# Reading a Binder Through Its Edits: A Helical Minibinder on a DUF2591 Domain Protein

What does a protein surface ask of the helix that lies against it? Our target is a DUF2591 domain-containing protein from Pseudomonas, and our binder is a minibinder of 93 residues. Every structure and every outcome below is computed; none has been measured.

Target sequence: MNRMVSVRTEELAGPALDWAIETIEGSPQPSAGQLQLFAQVDAEQLIEKYGVWVERGYHYPWLAATDKEPWHRMDGETRTIAVFRAVVWSKHGPNVKVPAELFQQ

Starting binder sequence: SLKEFEIEVKSEEDLLRVLRRIVEAFLEENPDATYPELRRAAKKLYEEVEKTYDVEEAAKNAGEEVETEVELERYMASLLSRVLDEVFREREQ

Predicted complex (target, then binder):
């Protein structure tokens, strides 16, 4: 049983973001070790699957939203980050719980 | 009101002008609003424009293939995002 912390979806990054995507697209509760050993989910597959649309932004290079949530545009330093955040938002909304050990700086 | 500002909206340029006006009006009433706060309010700001103008007709006049409500909302959300970016860029300079 892992301790969980609530993180704003728009702030998800690194392993926590990868974990959240993997819970949506693969294993429901992957361990941190599994994430490090397996290839990451491909953002282009998510774009096709969820109808994600992506464009350039001002405050971050990328903005993304899914077809189901067109008014909830997610920022990202990379295209992948923006797409991942948009998909997590469409599934979990503004906050998501992730294992505490993945929230490291 | 928006009608006093822009009588007819038939093009993308017209849409950008009225979207900018509604964003500026919001900032006049909420001068400390942040960029994330405005993005979260985007749908409500769009609804003010939609109540006043035929945004679907204007989008089609702009050459956009908007066949569904989702396609129209994506187009309008993109335009509003551009307006928000421009407004906040100007405020930082």
């Amino acid at each position: 049983m892992n301790r969980m912390v609530s993180v704003r979806t728009e702030e998800l990054a690194g392993p926590a973001l990868d974990w959240a995507i993997e819970t949506i697209e693969g294993s429901p509760q992957p361990s941190a070790g599994q994430l490090q050993l397996f290839a990451q989910v491909d953002a282009e597959q998510l774009i096709e699957k969820y109808g994600v649309w992506v464009e350039r932004g001002y405050h971050y290079p990328w903005l993304a939203a899914t077809d189901k949530e067109p008014w909830h545009r997610m920022d990202g330093e990379t295209r992948t980050i923006a797409v991942f955040r948009a998909v997590v938002w469409s599934k979990h909304g503004p906050n998501v719980k992730v294992p505490a050990e993945l929230f490291q700086q | 009101s928006l009608k006093e500002f822009e009588i007819e909206v038939k093009s993308e340029e017209d849409l950008l002008r009225v979207l900018r006006r509604i964003v500026e009006a919001f900032l006049e009433e909420n001068p400390d609003a942040t960029y994330p706060e405005l993005r979260r309010a985007a749908k409500k700001l769009y609804e003010e424009v939609e109540k006043t103008y035929d945004v679907e007709e204007a989008a089609k006049n702009a050459g956009e293939e908007v066949e569904t409500e989702v396609e129209l909302e994506r187009y309008m959300a993109s335009l509003l995002s551009r307006v928000l970016d421009e407004v906040f860029r100007e405020r930082e300079q």

How does the starting design sit? It lays two helices, its second and its fourth, on the target. At the centre is the target's W71, touched by the binder's A42, K43 and Y46 from helix 2 and by E73, M76 and A77 from helix 4. Around it, the binder's R39 forms a salt bridge with the target's D75, R40 pairs with E10, and R74 pairs with D67. S78 hydrogen-bonds to E55, and S81 to R73. Toward the far end of helix 4, D85 and R89 meet Y58, while F88 and helix 2's Y35 rest against H59.

This design is the first parent sequence. Each mutant is compared with the parent sequence of its moment, and replaces it only if predicted to be better.

## 1. Y35→D + R74→L

In the binder, Y35 lies against the target's H59, and R74 touches W53 while forming a salt bridge with D67. What happens if Y35 becomes an acid and R74 a greasy, uncharged residue?

The mutant is expected to hurt badly, so the parent sequence stays. The model finds no reliable placement for it, so new contacts can't be read. One likely contributor is that L74 has no charge to offer D67, though the two edits are not separated.

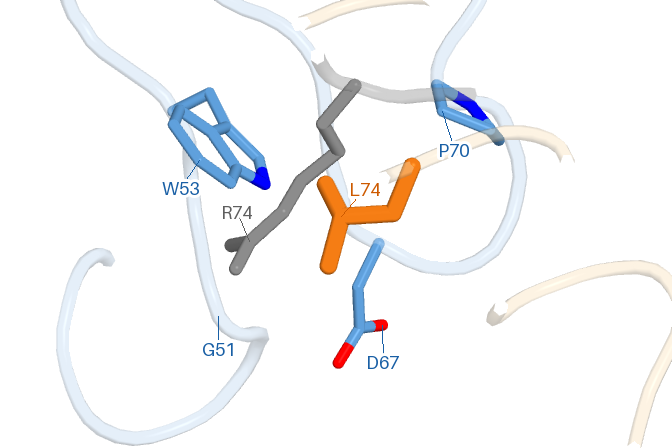
Close-up of R74→L, with the old side chain in gray, the new one in orange, and the target's G51, W53, D67 and P70 in blue. Each close-up shows one of several predicted models, with close polar atoms joined by dashes; the description keeps to bonds found in a majority of the models.

## 2. R39→W + E73→M + S81→D

The binder's R39 forms a salt bridge with D75 and its side chain hydrogen-bonds to the backbone of R73. E73 sits on P70 and W71, and S81 hydrogen-bonds to R73. Can this trio be exchanged for an aromatic, a flexible nonpolar chain and an acid?

Predicted affinity decreases, and the parent sequence is kept. The binding pose is too uncertain to show what the new residues touch. Nothing here tells us which edit matters, and the contacts don't explain the result.

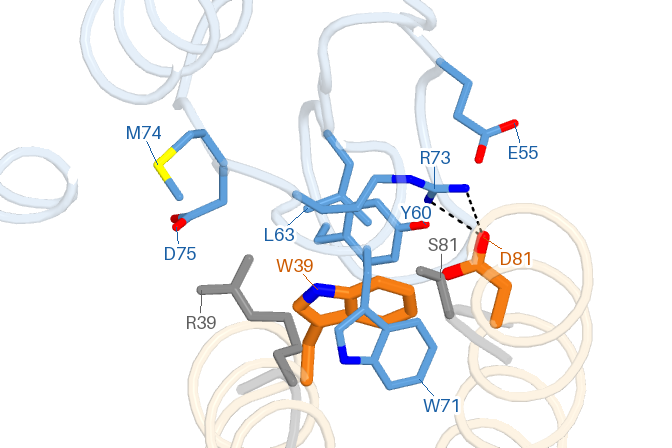
Close-up of R39→W and S81→D near the target's E55, Y60, L63, W71, R73, M74 and D75.

## 3. K43→R + R89→Q

K43 of the binder rests on the target's W71, and R89 lies against Y58. Does it matter which positive residue sits at 43, or whether 89 is charged at all?

This mutant is expected to hurt, and the parent sequence remains. Again the modelled pose is not trustworthy enough to read. K43→R keeps the positive charge, so lost charge is not a likely fault there; at 89 it may be, but the pair is untested apart.

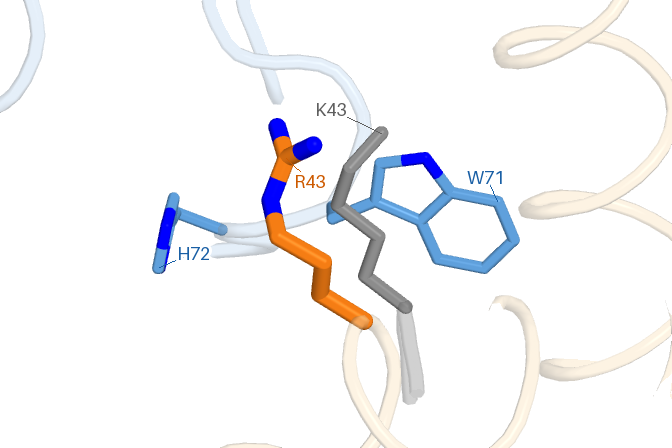
Close-up of K43→R beside the target's W71 and H72.

## 4. R39→D + R89→L + E92→Y

R39 holds its salt bridge with D75 and its hydrogen bond to the backbone of R73. R89 touches Y58, and E92 only grazes Y58 and H59. What if the first becomes an acid, the second nonpolar and the third aromatic?

Predicted affinity decreases, and the parent sequence holds its place. No dependable pose emerges. A probable reason is that D39 would bring a negative charge toward the negative D75, although the other edits may share the blame.

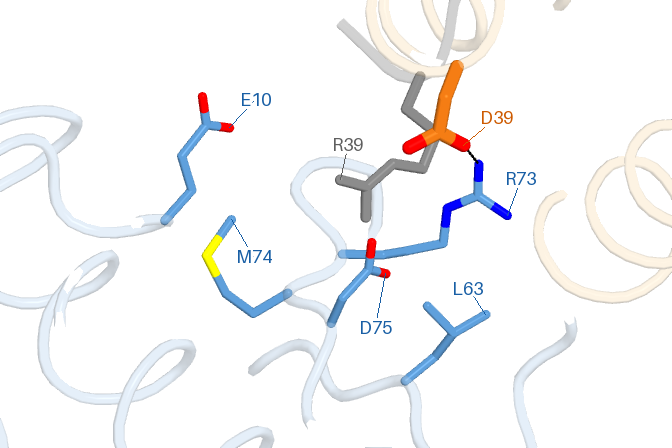
Close-up of R39→D near the target's E10, L63, R73, M74 and D75.

## 5. R39→L + D85→E + F88→Y

Here R39, with the same two partners, becomes nonpolar. D85, which touches Y58 and whose side chain hydrogen-bonds to that residue's backbone, becomes a longer acid. F88, lying on H59, gains a hydroxyl. Are these gentler edits tolerated?

They are expected to hurt, and the parent sequence goes on unchanged. The model is unsure how this mutant docks. L39 cannot form a salt bridge with D75, which probably contributes, but the loss can't be divided among the three edits.

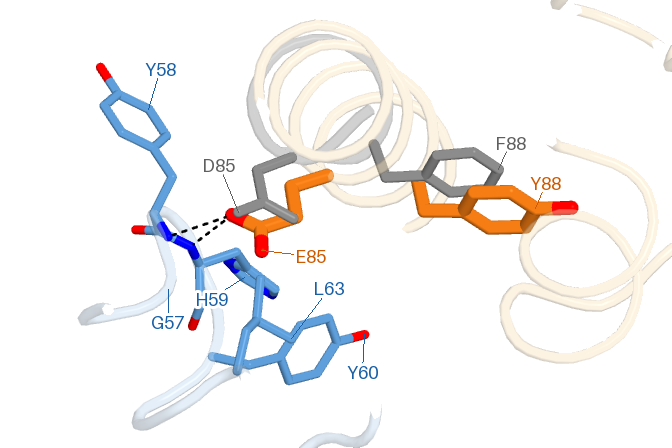
Close-up of D85→E and F88→Y near the target's G57, Y58, H59, Y60 and L63.

## 6. R39→W + D85→V

R39 again gives up its place beside D75 and R73, this time to an aromatic. D85, with its hydrogen bond to the backbone of Y58, becomes a small nonpolar residue. Can a ring make up for a charge?

Predicted affinity holds about level, so the parent sequence is retained. This time the pose is readable, and it has shifted. W39 lies on the target's L63, W71 and R73, while V85 touches nothing lasting. Y35 leaves H59 for G57, Y58 and L63; R40 moves away from R8, and V70 loses D67. The aromatic contacts of W39 may offset the lost polar ones.

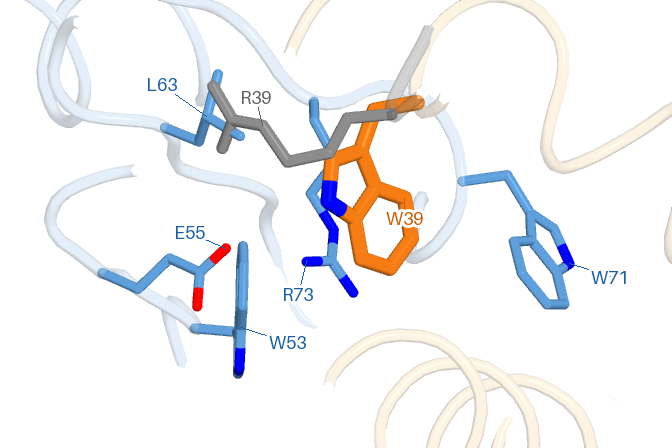
Close-up of R39→W, with the old binder laid onto the new pose, and the target's W53, E55, L63, W71 and R73.

## 7. A42→I + E92→W

A42 is a small residue set against the target's W71, and E92 has only glancing contact with Y58 and H59. Is there room for a larger nonpolar residue at 42 and a large aromatic at 92?

The mutant is expected to hurt, and the parent sequence stands. Its placement can't be trusted in detail. I42 is bulkier than A42, so crowding against W71 is a fair inference, but E92→W might also be at fault.

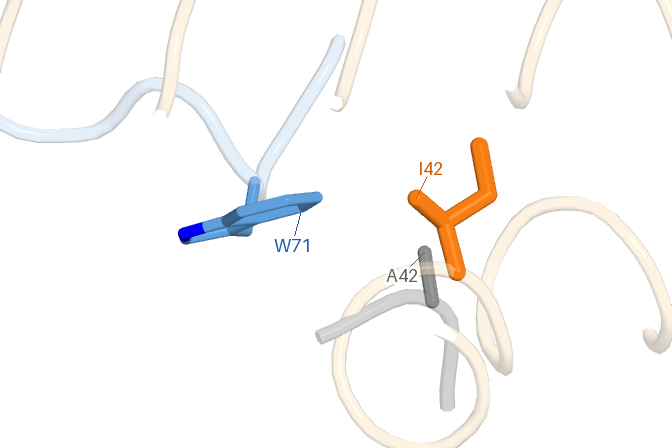
Close-up of A42→I facing the target's W71.

## 8. P36→R + E37→D + S81→D

P36 and E37 of helix 2 have no lasting contact with the target, and S81 of helix 4 hydrogen-bonds to R73. What could a positive residue at 36, a shorter acid at 37 and an acid at 81 find?

Predicted affinity increases greatly, and all three edits carry forward in a new parent sequence. R36 forms a salt bridge with D75, touches E10 and hydrogen-bonds to its backbone, despite sitting near the positive R85. D81 swaps R73 for Y58 and L63, with a hydrogen bond to the backbone of Y58. D37 still touches nothing. Elsewhere, Y35 reaches Y60, R39 lies against D75 and E73 hydrogen-bonds to W71, while V70 loses D67. The new opposite-charge pair of R36 and D75 likely helps, but no edit is tested alone.

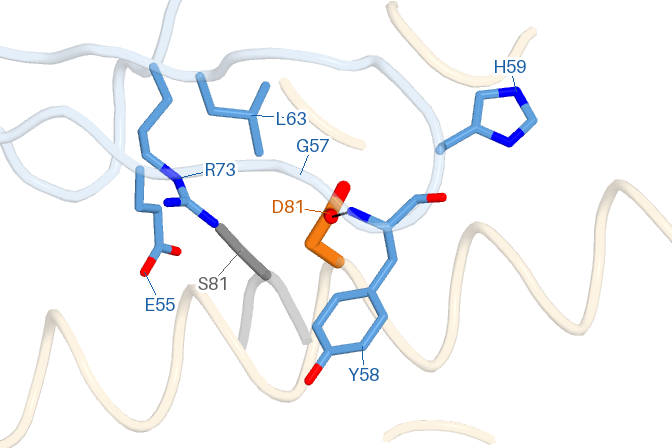
Close-up of S81→D near the target's E55, G57, Y58, H59, L63 and R73.

## 9. A42→E + A77→L + D85→K

A42 sits on W71. A77 touches both W53 and W71, and its backbone hydrogen-bonds to R73. D85 now lies against Y58 and H59, with a hydrogen bond to H59. What follows if both alanines grow and the acid becomes a base?

The mutant is expected to hurt severely, leaving the parent sequence in place. Its pose is unreliable. Both alanines give way to larger side chains beside W71, so crowding is a likely part of the trouble, though D85→K can't be ruled out.

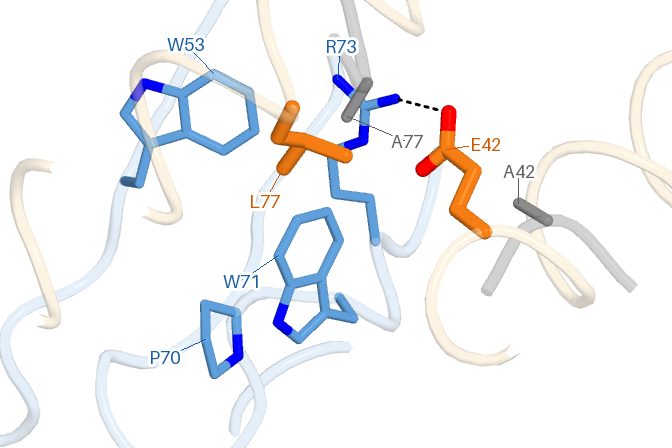
Close-up of A77→L and A42→E near the target's W53, P70, W71 and R73.

## 10. R40→D + F88→L

R40 pairs with the target's E10 but also sits near the positive R8. F88 has only a slight touch on H59. What if the charge at 40 is reversed and the ring at 88 replaced?

Predicted affinity is essentially unchanged, and the parent sequence is not replaced. D40 now sits near E10, negative beside negative, while L88 settles more fully on H59. Perhaps the better contact at 88 balances the lost salt bridge at 40; the pair can't be told apart.

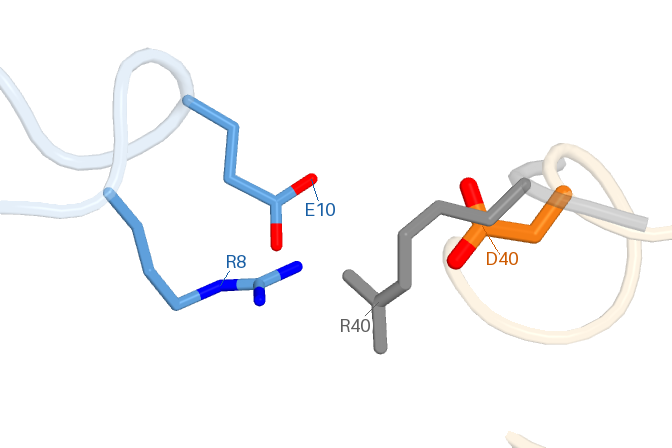
Close-up of R40→D near the target's R8 and E10.

## 11. R39→E + E73→D

R39 touches L63, R73 and D75, with its salt bridge to D75 and its hydrogen bond to the backbone of R73. E73 touches P70 and W71 and hydrogen-bonds to W71. Can 39 turn acidic while 73 merely shortens?

Predicted affinity decreases sharply, and the parent sequence survives. D73 keeps all the contacts of E73, while E39 is left close to D75. R36 loses its hydrogen bond to the backbone of E10 and moves away from R85, and D81 no longer rests on Y58. Repulsion between E39 and D75 is the likelier cause, but E73→D is not cleared.

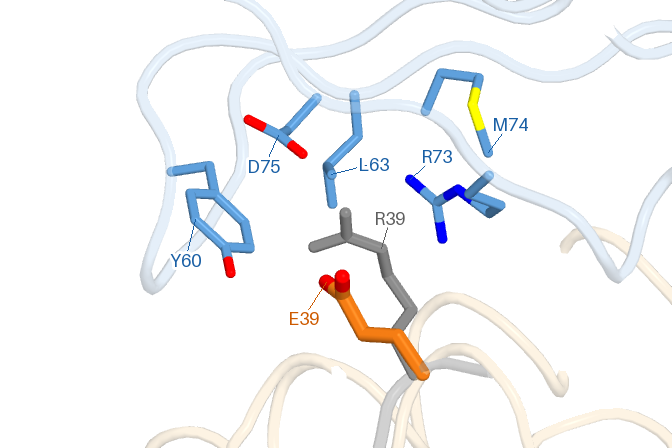
Close-up of R39→E near the target's Y60, L63, R73, M74 and D75.

## 12. R39→W + T52→H

The same R39, with the same partners, is exchanged for an aromatic, and T52, which touches nothing on the target, becomes H. With R36 also pairing with D75, what does a ring at 39 do now?

Predicted affinity increases, and both edits join the new parent sequence. W39 lies on W71 and R73, giving up L63 and D75; H52 remains out of contact. D37 gains a salt bridge with R8. R40 reaches W89 and hydrogen-bonds to the backbone of P94, while E73 leaves P70. Aromatic contact between W39 and W71 is a plausible source of the gain, though T52→H is not tested separately.

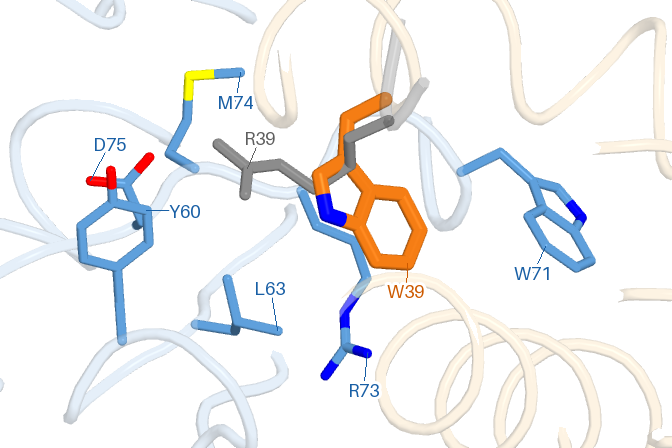
Close-up of R39→W near the target's Y60, L63, W71, R73, M74 and D75.

## 13. E6→G + E67→D + E73→M

E6 and E67 lie in binder loops away from the target. E73 touches W71 and hydrogen-bonds to it. Does a nonpolar residue suit 73 better, with two quiet loop edits alongside?

The mutant is expected to hurt badly, so the parent sequence remains. M73 touches P70 and W71 but loses the hydrogen bond, and the loop residues stay out of contact. R36 gains a salt bridge with E11, R74 a hydrogen bond to the backbone of G51, and D81 a salt bridge with R73. Against that, D37 loses its salt bridge with R8, W39 leaves W71 and R40 leaves R8. M73's inability to hydrogen-bond to W71 as E73 does may contribute, but the loop edits are not excluded.

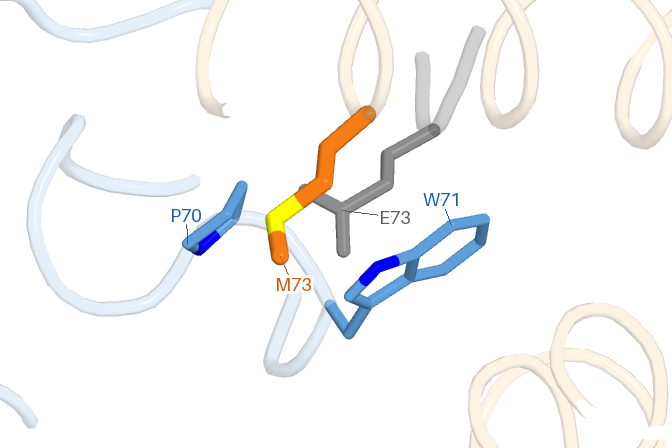
Close-up of E73→M beside the target's P70 and W71.

## 14. R36→F + K43→V + D81→L

R36 pairs with D75 and holds E10, K43 rests on W71, and D81 meets Y58 and L63 with a hydrogen bond to the backbone of Y58. Could three nonpolar residues serve instead?

Predicted affinity decreases steeply, and the parent sequence is kept. No pose is secure enough to interpret. F36 has no charge for D75, a likely part of the loss, with the other two edits unresolved.

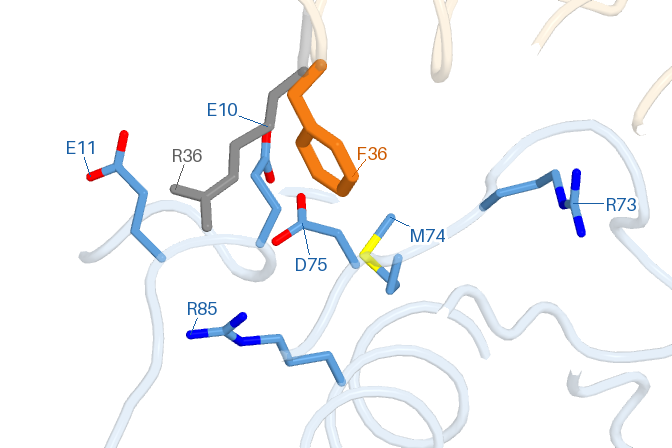
Close-up of R36→F, with the mutant laid onto the parent's pose, near the target's E10, E11, R73, M74, D75 and R85.

## 15. T68→P + E73→M

T68 is a loop residue with no lasting target contact, and E73 again has its hydrogen bond to W71. With different company, how does M fare at 73?

The mutant is expected to hurt badly, and the parent sequence stays. M73 touches P70 and W71, and P68 touches nothing. W39 comes off W71, and the backbone of A77 loses its hydrogen bond to R73. Once more, M73 doesn't replace the hydrogen bond of E73, a possible reason; T68→P could matter too.

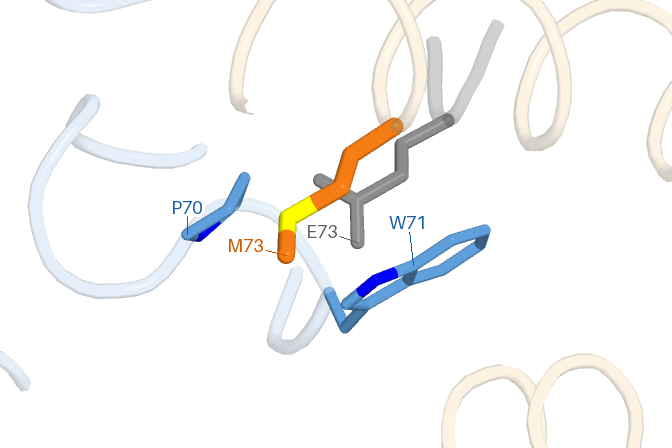
Close-up of E73→M near the target's P70 and W71.

## 16. Y35→F + A77→W + S78→R

Y35 rests on H59 and Y60, A77 touches W53 and W71 with its backbone hydrogen-bonded to R73, and S78 hydrogen-bonds to E55. What if 35 loses its hydroxyl, 77 takes a large ring and 78 a long positive chain?

Predicted affinity decreases greatly, and the parent sequence is unchanged. The model can't place this mutant with assurance. W77 is far larger than A77, so crowding against the two tryptophans is a reasonable guess, not a proven cause.

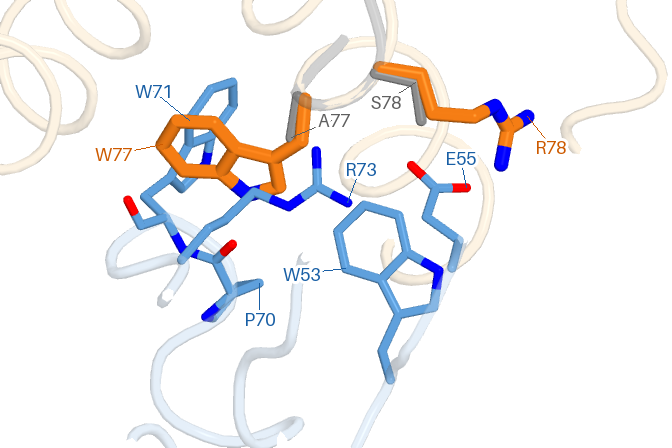
Close-up of A77→W and S78→R, with the mutant laid onto the parent's pose, near the target's W53, E55, P70, W71 and R73.

## 17. A42→Q + K43→R + L80→I

All three binder residues, A42, K43 and L80, touch the target's W71. Will it accept a longer polar chain, a different base and a rearranged nonpolar one?

This mutant is expected to hurt severely, and the parent sequence persists. Its contacts can't be read with confidence. Q42 is larger than A42, so lost room beside W71 is again likely, though all three edits meet the same residue and can't be separated.

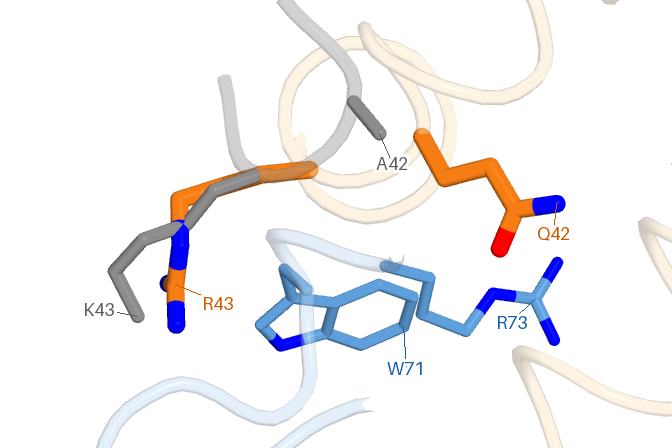
Close-up of A42→Q and K43→R near the target's W71 and R73.

## 18. W39→I + D81→K

W39 lies on W71 and R73, while D81 touches Y58 and L63 and hydrogen-bonds to the backbone of Y58. Is any nonpolar residue enough at 39, and any charge enough at 81?

Predicted affinity decreases sharply, so the parent sequence remains. The pose is left unresolved. I39 has no aromatic ring to set against W71, which may explain part of the loss; the reversed charge at 81 may explain the rest.

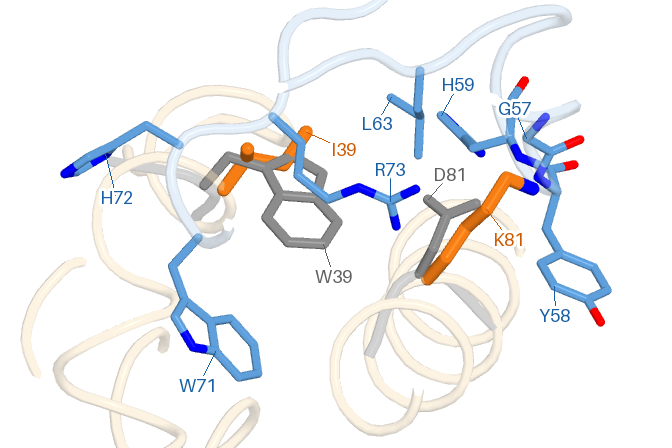
Close-up of W39→I and D81→K, with the mutant laid onto the parent's pose, near the target's G57, Y58, H59, L63, W71, H72 and R73.

## 19. D37→E + R40→M + F88→Y

D37 forms a salt bridge with R8. R40 pairs with E10, touches R8 and W89, and hydrogen-bonds to the backbone of P94. F88 only brushes H59. What if the acid lengthens, the base loses its charge and the ring gains a hydroxyl?

The mutant is expected to hurt badly, and the parent sequence is retained. E37 and Y88 keep no lasting contact, and M40 only skims E10, M74 and W89. R36 gains a salt bridge with E10, V70 returns to D67 and E73 to P70, but R36 leaves R85, L80 leaves W71 and D81 leaves L63. Losing the salt bridges at 37 and 40 together probably matters, with no way to weigh each.

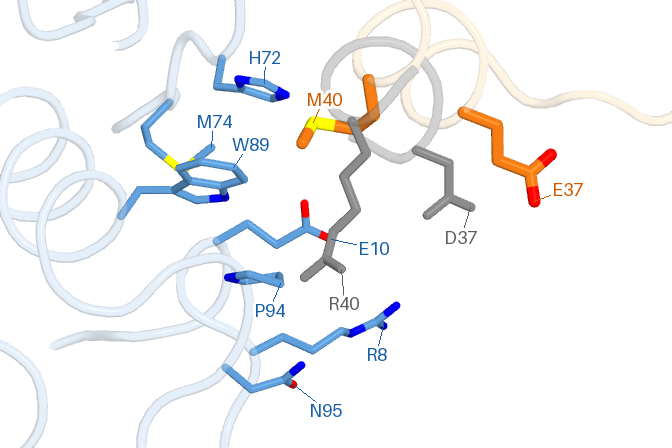
Close-up of R40→M and D37→E near the target's R8, E10, H72, M74, W89, P94 and N95.

## The design that remains

The best design is the mutant from trial 12. It carries P36→R + E37→D + S81→D and R39→W + T52→H, and its predicted affinity is far above that of the start.

Final binder sequence: SLKEFEIEVKSEEDLLRVLRRIVEAFLEENPDATYRDLWRAAKKLYEEVEKHYDVEEAAKNAGEEVETEVELERYMASLLDRVLDEVFREREQ

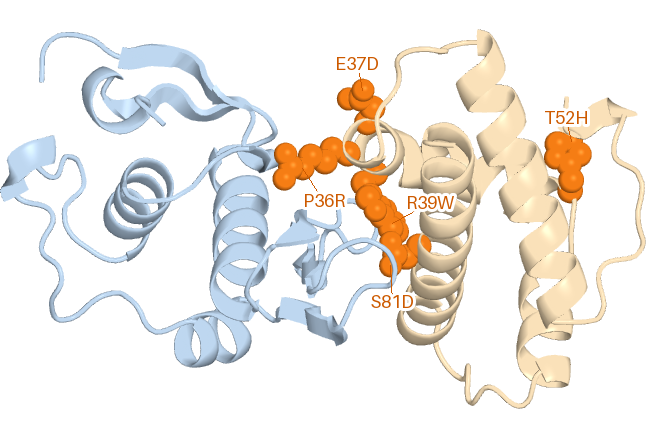
The whole final complex, with the target in pale blue, the binder in pale orange, and the side chains that differ from the start as orange spheres.

## What this target wants from a binder

What do the predictions favor? First, a close fit around the target's W71. Small residues at 42 and 77 belong there: every larger replacement tried, I, E or Q at 42 and L or W at 77, sits in a losing mutant, though never alone. K43, Y46, M76 and L80 complete the surround. R and V at 43, and I at 80, also appear only in losing company. At 73, an acid that can hydrogen-bond to W71 looks best; every mutant with M there loses, while D keeps the contacts in a mutant that still loses.

Second, charges matched to their surroundings. R36 suits D75 and E10, D37 suits R8, and R74 suits D67. R40 suits E10, yet R40→D leaves predicted affinity level in one pairing, so that need is less certain. Acids at 39, near D75, are best avoided.

Third, an aromatic at 39, with a caution. W39 belongs to the final design, but in the starting context it appears in one losing mutant and one level one. It may depend on R36 being there to meet D75.

Fourth, helix 4 needs polar contacts at its far end. D81 meets Y58 and L63, and D85 meets Y58 and H59; L or K at 81, and E or K at 85, appear in losing mutants, whereas V85 appears in a level one. D81 itself also sits in one early losing mutant, so its value may depend on its company. S78 serves E55, and Y35 offers a ring to H59 and Y60. These last preferences rest on combined edits, so they are sensible starting points rather than settled rules.